# Side chain by side chain: a minibinder for a YdhG-like protein

Our target was a YdhG-like domain-containing protein from Gammaproteobacteria.

Target sequence: MQPELQTRFNSYPPQAQQQLEAIRQLILTVAAEQALGYVEESIKWGEASFLVKGGTAIRIDWKAKDPEFVKLFFHCQTRLVETFREIYPAELRYEGNRAVLVPLTANIQHLPLAHCILLAMRYHQLKHLPLLGASPGDH

Starting minibinder: SSNEGLTPEERRRKRRQIRRKIRQIRRKLRRIAKIARKLAFFKRILAKTTDPEKRKILKKIIGKLEDAMDALIQEIKDLLDDIEKLQ

A model of the two together, with the target as the first chain:
């Protein structure tokens, strides 16, 4: 972990830090399991940012205004959050056109975050497909 | 390929993309300014209001306006990142 990113993570309340680290590990795991290459980790606008070639940035943070959640952020002009709402209307919580909200107490392994992360990491090849290639109609 | 840079056409297209994003940012800044004025108005009313039911309604309105402003700020940050990437 880069020193600047470690410093940001150390600044969070303990429960938020733990949940954000779990999400960071999930992001790294998805990239590794799907052979997506190097994950560039950085700080953008005070938020941890994760980017692979061919994808769009995934950002994560905890906001004191919403202390019960950590958040994953996706670029507002992508179809990502719009698509997530369609395929996971009951499984995830959303804010605006940019954010997925995760309770500090949630077990993230029971949430479909890995799929959301994968869609973001493959965004440029998927962006022209209906629902980014997902098939919620098979439900 | 040992291509050192972008073609003139690629550079022109990037400049057009940057100009479009700057226009989008300007529009969002104007919307933020309008929301800020509405926030100031409703916060002044809340400060004068003692009825618990009216205070609840005012706090809800203020909260929605703050959420809208935060969303616009984040959209501007995304557009600024896009501009940096195009340069």
């Amino acid at each position: 972990m880069q020193p600047e990113l470690q410093t940001r993570f150390n600044s969070y309340p303990p429960q938020a830090q733990q949940q954000l680290e779990a999400i960071r590990q999930l992001i790294l795991t998805v990239a590794a399991e799907q052979a997506l290459g190097y994950v560039e980790e950085s700080i953008k606008w005070g938020e941890a940012s994760f980017l692979v070639k061919g994808g769009t940035a995934i950002r994560i943070d905890w906001k004191a205004k919403d202390p019960e959640f950590v958040k994953l952020f996706f670029h507002c002009q992508t179809r990502l959050v719009e698509t997530f709402r369609e395929i996971y209307p009951a499984e995830l919580r959303y804010e605006g056109n940019r954010a997925v909200l995760v309770p500090l107490t949630a077990n993230i392994q029971h949430l479909p975050l890995a799929h959301c992360i994968l869609l973001a990491m493959r965004y440029h090849q998927l962006k022209h497909l209906p629902l980014l290639g997902a098939s919620p109609g098979d439900h | 390929s040992s291509n050192e840079g972008l073609t003139p056409e690629e550079r022109r297209r990037k400049r057009r993309q940057i100009r479009r994003k700057i226009r989008q940012i300007r529009r969002k800044l104007r919307r933020i300014a309008k929301i800020a004025r509405k926030l100031a108005f409703f916060k002044r009313i809340l400060a004068k209001t003692t009825d618990p039911e009216k205070r609840k309604i005012l706090k809800k309105i203020i909260g929605k306006l703050e959420d809208a402003m935060d969303a616009l700020i984040q959209e501007i940050k995304d557009l600024l990142d896009d501009i940096e990437k195009l340069q």

Every structure and every effect on binding described here was computed, and none was measured.

## Variant 1

We began in the binder's second helix, with glutamate 75 to tryptophan. Our calculations indicated that this disfavored complex formation. Glu75 had rested against the target's Cys76, and with a bulky, uncharged ring there, the binder could not be placed reliably. The starting design remained our best so far, the incumbent.

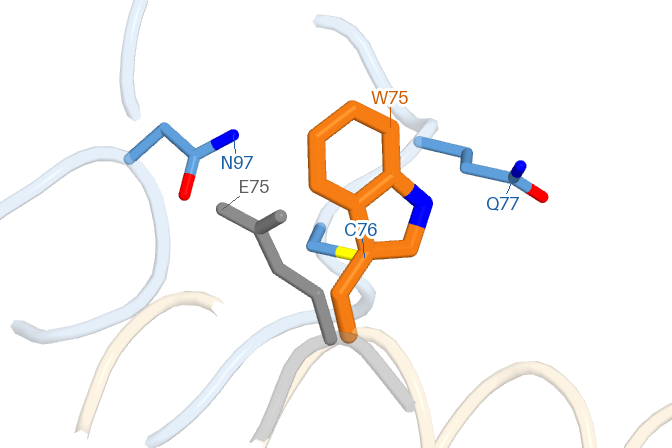
Glutamate 75 to tryptophan, with the old side chain gray, the new one orange, and target residues Cys76, Gln77 and Asn97 blue. Throughout, dashed lines are the polar contacts of just the one model drawn; the text goes by what most predictions agree on, which may be fewer bonds.

## Variant 2

Next came lysine 43 to arginine, in the first helix. By the model's reckoning, this variant bound about as well as the incumbent. Both side chains were positive and neither touched the target steadily, so the interface presumably saw little difference. Lys43 stayed.

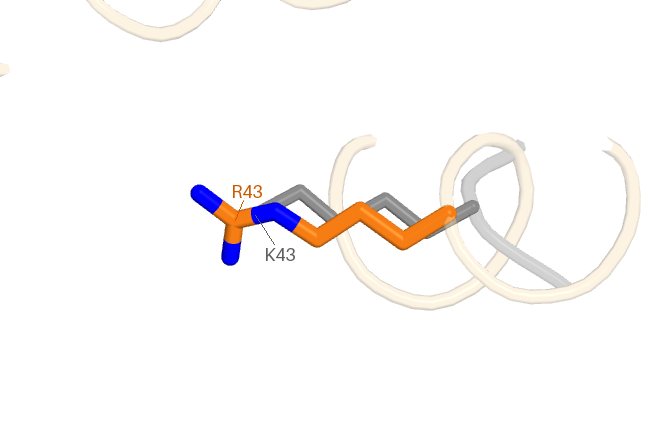
Lysine 43 to arginine, with no target residue near enough to show.

## Variant 3

Aspartate 81 to glutamine, in the second helix: no appreciable change in predicted binding. Asp81 had made a hydrogen bond to the target's Trp45 and a salt bridge to its Arg59. Glutamine instead hydrogen-bonded to target Ser49 and Arg59. Elsewhere, binder Gln74 gained contacts while binder Lys21 lost one. One polar network apparently stood in for another, and we kept Asp81.

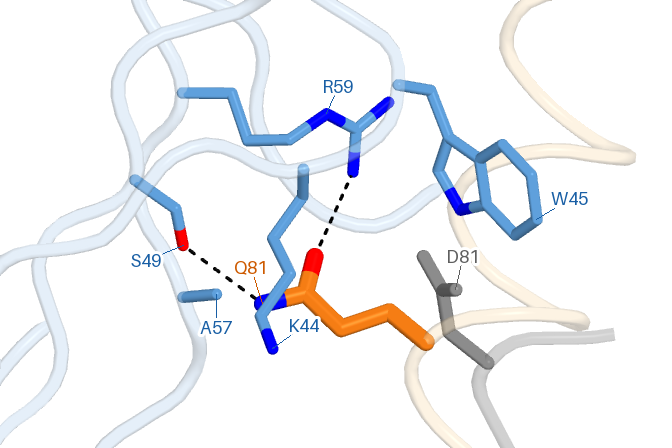
Aspartate 81 to glutamine, near the target's Trp45, Ser49 and Arg59.

## Variant 4

With lysine 77 to tryptophan, in the same helix, predicted affinity went down. Lys77 had lain against the target's Trp45, whereas the variant found no dependable binding position. A flexible lysine may have fitted along that ring better than a second rigid ring could. Lys77 stayed.

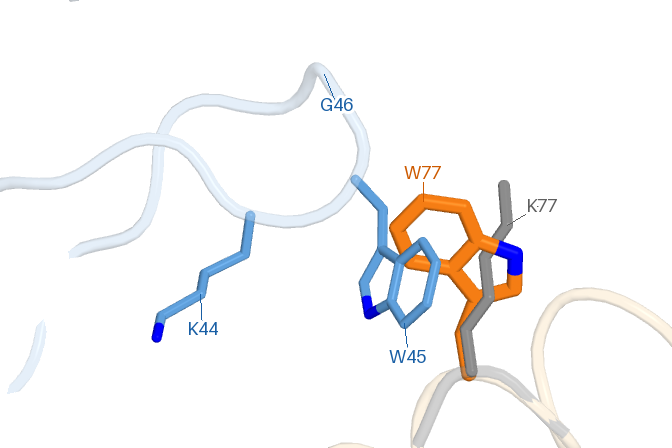
Lysine 77 to tryptophan, overlaid on the earlier pose beside target Lys44, Trp45 and Gly46.

## Variant 5

This variant combined two second-helix substitutions, aspartate 70 to tyrosine and aspartate 78 to leucine. Its modelled hold on the target was weaker than the incumbent's. Asp70 had formed a salt bridge with target Lys65. Asp78 had formed another with target Arg98, while touching the target's His75 and Cys76 and hydrogen-bonding to the latter's backbone.

Without the two acids, the binder's placement became uncertain. Lost charge pairing was a plausible cause, but we could not blame either substitution alone. Neither was kept.

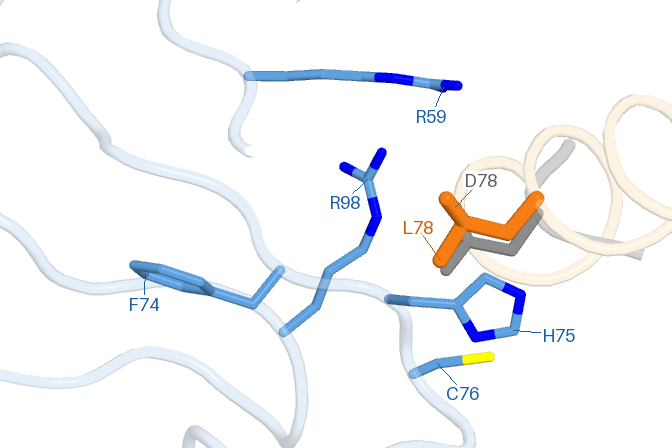
Aspartate 78 to leucine, overlaid on the earlier pose beside target His75, Cys76 and Arg98.

## Variant 6

Here is what threonine 50 to serine and aspartate 78 to tryptophan did together: they raised predicted affinity. Binder position 50, in a loop, made no lasting target contact before or after. Trp78 gave up the aspartate's polar bonds and nestled against the target's Ala57, Arg59, Phe73, Phe74 and His75, a largely aromatic patch that seemed well suited to a broad ring.

Nearby, binder Gln74 and Lys77 gained polar contacts with target Glu47, though three hydrogen bonds were lost elsewhere. Both substitutions entered the new incumbent, their separate contributions unresolved.

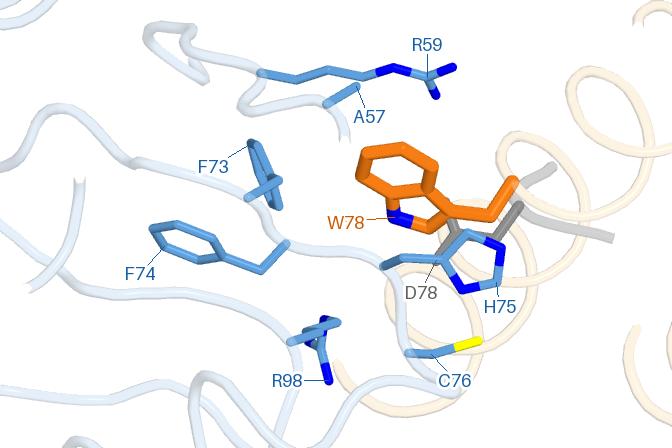
Aspartate 78 to tryptophan, among target residues including Ala57, Arg59, Phe73, Phe74 and His75.

## Variant 7

Then came tryptophan 78 back to aspartate, with the binder's Ser50 left in place. Our calculations indicated that the reversal disfavored binding. Aspartate formed salt bridges with target Arg59 and Arg98 and recovered the backbone hydrogen bond to target Cys76, but it left most of the aromatic patch uncovered.

This comparison isolated the tryptophan's contribution, and suggested that covering the patch was worth more than those polar bonds. Trp78 stayed.

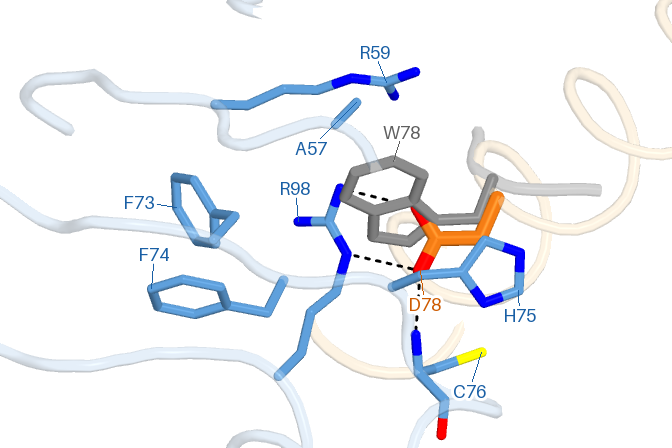
Tryptophan 78 to aspartate, near the target's Arg59, Phe73, Cys76 and Arg98.

## Variant 8

Lysine 48 to glutamine, in the first helix, gave a stronger binder than the incumbent by the model's reckoning. Neither residue touched the target consistently. Elsewhere, binder Lys21 and Asp81 regained hydrogen bonds to target Gln77 and Trp45, respectively, and binder Trp78 reached target Cys76. Two salt bridges disappeared, as did a like-charge approach between binder Lys77 and target Lys63.

These mixed changes offered no clear explanation. Gln48 was carried forward.

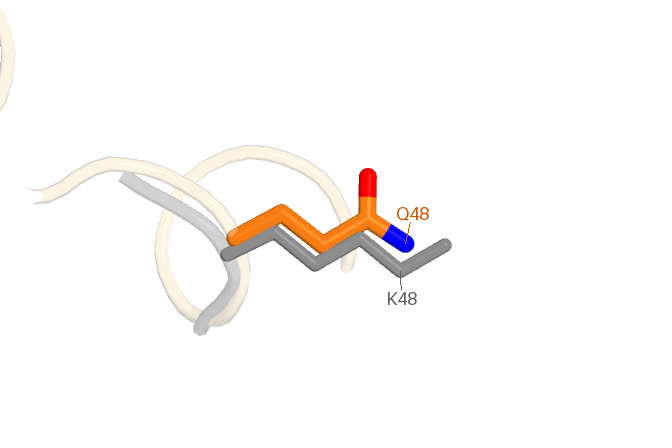
Lysine 48 to glutamine, with the old binder overlaid on the new pose and no target residue close enough to draw.

## Variant 9

Glutamate 75 to tryptophan, now on the updated incumbent: a far worse binder in the prediction. Once again, replacing the glutamate beside target Cys76 left no trustworthy arrangement of the complex. The intervening substitutions had not made this ring acceptable, and Glu75 stayed.

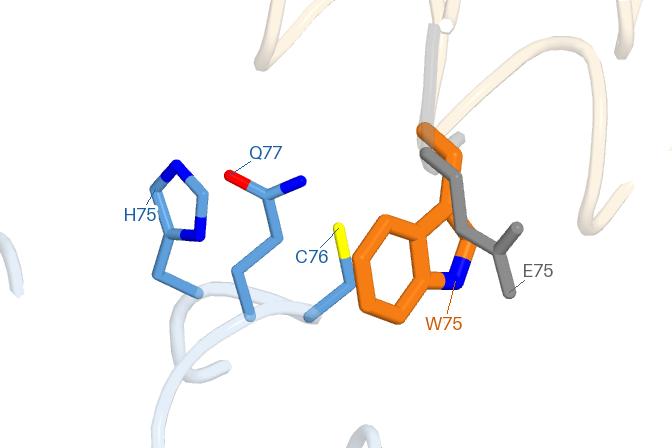
Glutamate 75 to tryptophan, overlaid on the earlier pose beside target His75, Cys76 and Gln77.

## Variant 10

For aspartate 81 to leucine, predicted affinity fell sharply. Asp81 had leaned on and hydrogen-bonded to the target's Trp45 while pairing with its Arg59. Leucine touched target Lys44 instead, and the binder shifted. Since glutamine had been tolerated earlier, the likely problem was a side chain unable to hydrogen-bond. We kept Asp81.

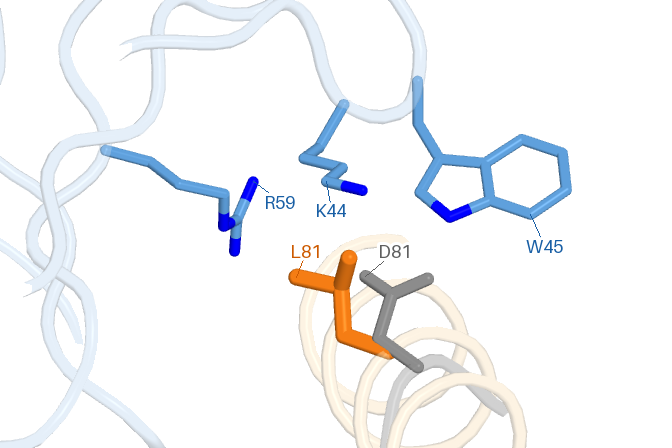
Aspartate 81 to leucine, beside the target's Lys44, Trp45 and Arg59.

## Variant 11

With aspartate 81 to alanine, the computed association was weaker than the incumbent's. The small methyl group found no steady partner, the links to target Trp45 and Arg59 were gone, and the binder docked differently. Again, a polar side chain here seemed to help position the helix. The incumbent stood.

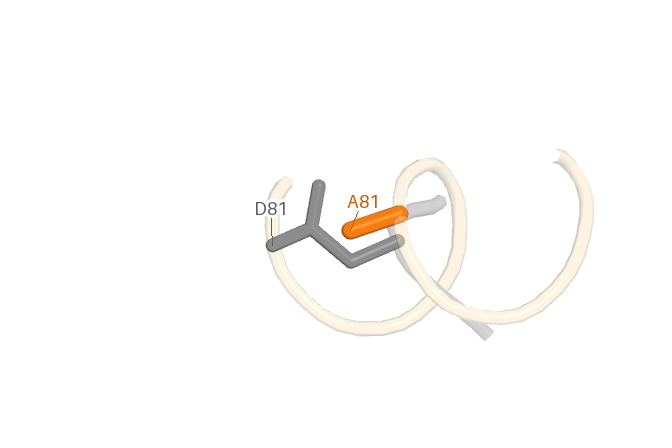
Aspartate 81 to alanine, with the old binder overlaid on the new pose and no target residue within drawing range.

## Variant 12

Here is what glutamate 75 to leucine did: it greatly lowered predicted affinity. Leucine still touched target Cys76 and also reached target Gln77. However, binder Lys21 and Gln24 both lost their hydrogen bonds to that glutamine, binder Trp78 lost touch with target Ala57, and binder Asp67 approached the like-charged target Glu95.

The added nonpolar contact apparently came at the expense of the surrounding interface. Glu75 stayed.

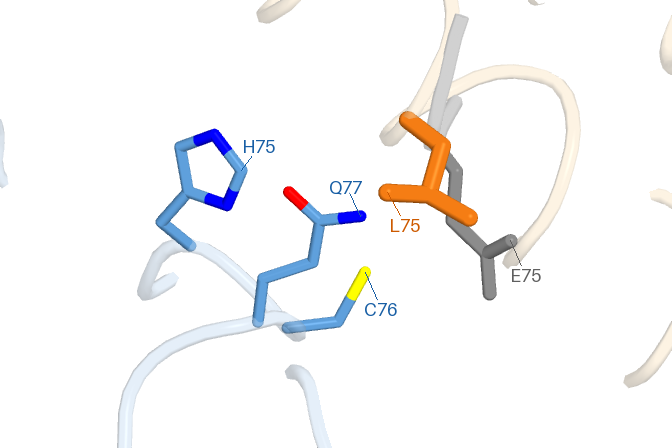
Glutamate 75 to leucine, beside the target's His75, Cys76 and Gln77.

## Variant 13

Tryptophan 78 to aspartate returned, this time in the binder carrying Gln48. Our calculations indicated that it strongly disfavored complex formation. Aspartate again paired with target Arg59 and Arg98, but abandoned the ring's contacts with target Ala57, Phe73 and Phe74. That strengthened the case for broad packing here, and we retained Trp78.

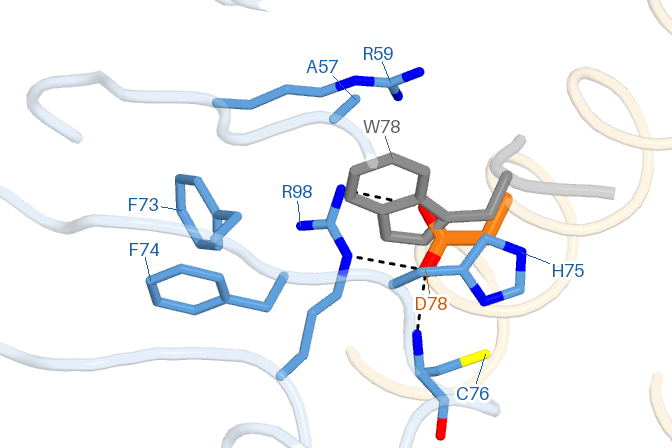
Tryptophan 78 to aspartate, among target residues including Ala57, Arg59, Phe73, Phe74 and Arg98.

## Variant 14

Glutamine 74 to glutamate, in the second helix, was by the model's reckoning about as good as the incumbent. Gln74 had only grazed the target's Glu47, Phe73 and Arg98. Glutamate lay against that arginine without forming a salt bridge, and brought a negative charge near target Glu47. Any gain and penalty may have cancelled, and the substitution was not adopted.

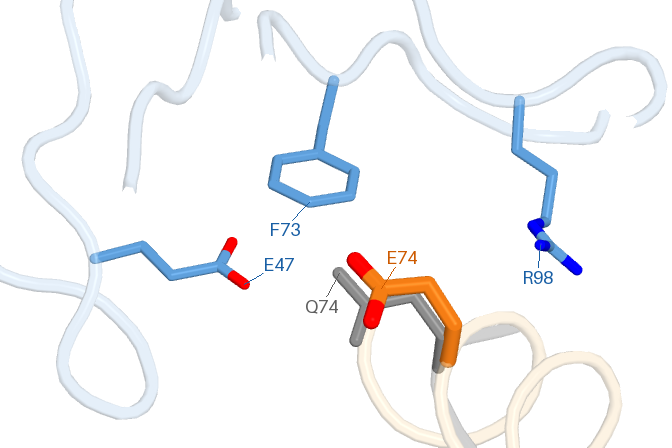
Glutamine 74 to glutamate, beside the target's Glu47, Phe73 and Arg98.

## Variant 15

Aspartate 70 to glutamate: essentially no change in expected binding. The longer acid preserved the salt bridge with target Lys65 and added one with target Arg98. Why no benefit? The contacts did not say, although ion pairs often barely repay the cost of displacing water. Asp70 stayed.

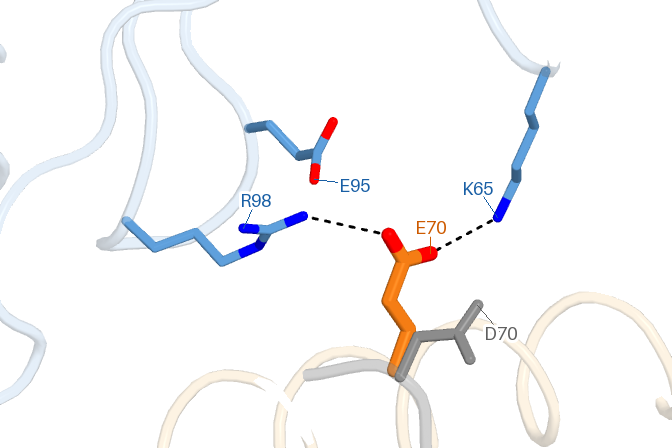
Aspartate 70 to glutamate, beside the target's Lys65, Glu95 and Arg98.

## Variant 16

With glutamate 75 to glutamine, predicted affinity dropped steeply. Glutamine was nearly the same shape as the acid that had touched target Cys76, yet no convincing binding position emerged. That pointed to the negative charge, which tryptophan and leucine had also removed. It remained an inference, because Glu75 showed no salt bridge. We kept the glutamate.

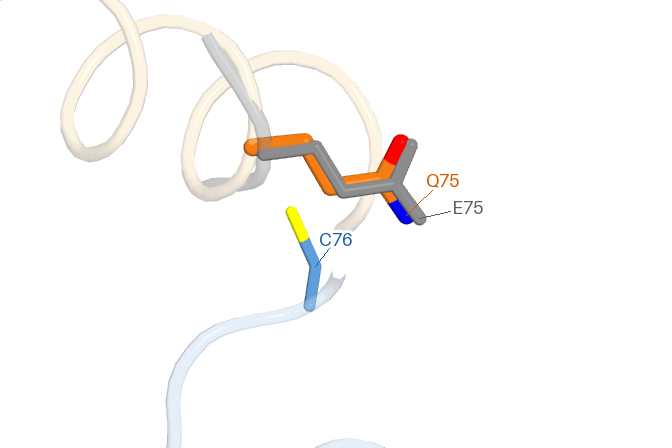
Glutamate 75 to glutamine, overlaid on the earlier pose beside target Cys76.

## Variant 17

This variant paired glutamate 75 to leucine with leucine 80 to valine, both in the second helix. Its modelled grip was far weaker than the incumbent's. Leu75 still touched target Cys76, and Val80 preserved the contact with target Trp45. However, binder Lys21 lost its hydrogen bond to target Gln77, and binder Trp78 no longer reached target Cys76.

Leu75 had already been very costly alone, so we could not judge the valine. Both were discarded.

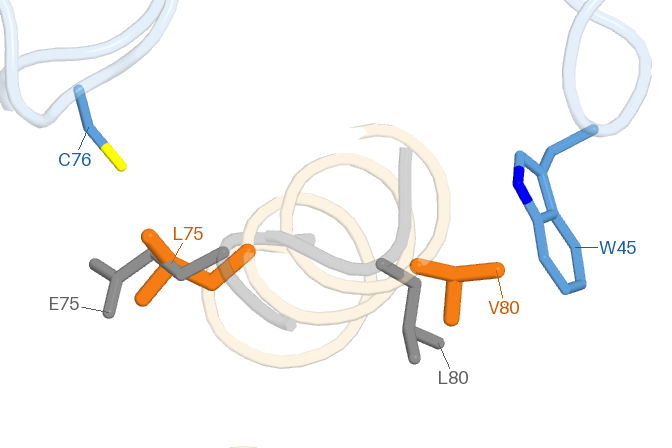
Glutamate 75 to leucine and leucine 80 to valine, with the target's Trp45 and Cys76.

## Variant 18

Here is what glutamine 74 to aspartate did: it raised predicted affinity. Where glutamine had merely brushed the target, aspartate formed a salt bridge with its Arg98, despite lying near its negative Glu47. Glutamate had offered the same charge without a gain, so the shorter side chain probably placed the carboxylate better. Asp74 was kept.

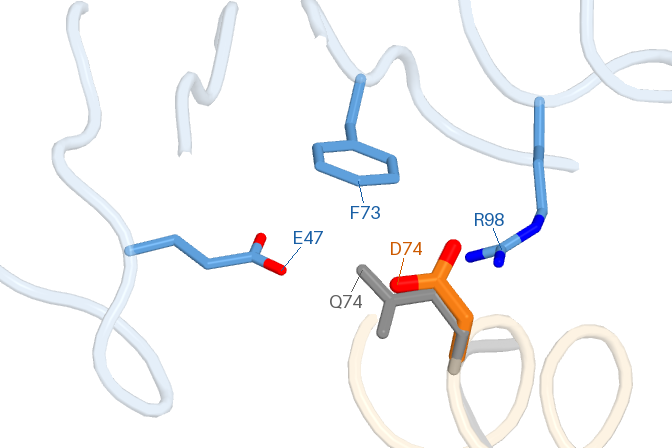
Glutamine 74 to aspartate, beside the target's Glu47, Phe73 and Arg98.

## What the predictions favored

The best design was variant 18, predicted to bind far better than the start, with a confidently modelled interface. It carried threonine 50 to serine, aspartate 78 to tryptophan, lysine 48 to glutamine and glutamine 74 to aspartate.

Final sequence: SSNEGLTPEERRRKRRQIRRKIRQIRRKLRRIAKIARKLAFFKRILAQTSDPEKRKILKKIIGKLEDAMDALIDEIKWLLDDIEKLQ

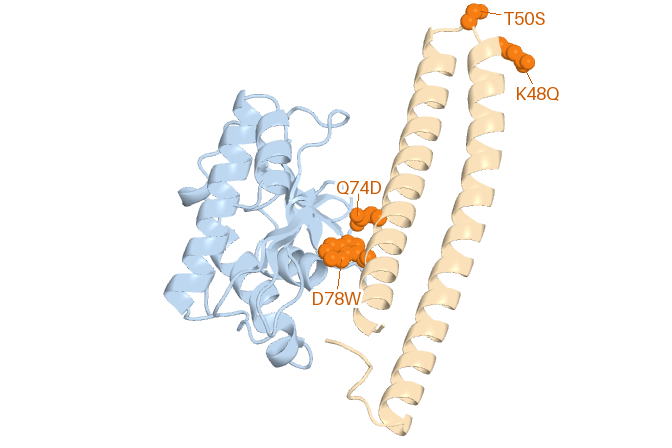
The final complex, with the target pale blue, the binder pale orange, and side chains that differ from the start as orange spheres.

So what did this target want? The binder's second helix carried most of the interface. There, the predictions favored tryptophan at 78, spread over the patch around target Phe73, Phe74 and His75, and a short acid at 74, paired with target Arg98. They also favored glutamate at 75, beside target Cys76, and a hydrogen-bonding side chain at 81, facing target Trp45 and Arg59. Either acid served at 70, opposite target Lys65.

Around that core, binder Lys77 and Leu80 rested on target Trp45. Binder Lys21 and Gln24 engaged target Gln77, binder Asp67 met target Lys65, and binder Asp82 met target His75, though those four binder positions were never varied. Away from the interface, the binder's Gln48 helped for unclear reasons, and its Ser50 was never tested alone.

The predictions argued against tryptophan at binder position 77, leucine or alanine at 81, a return to aspartate at 78, and every uncharged replacement tried at 75, even one as similar as glutamine.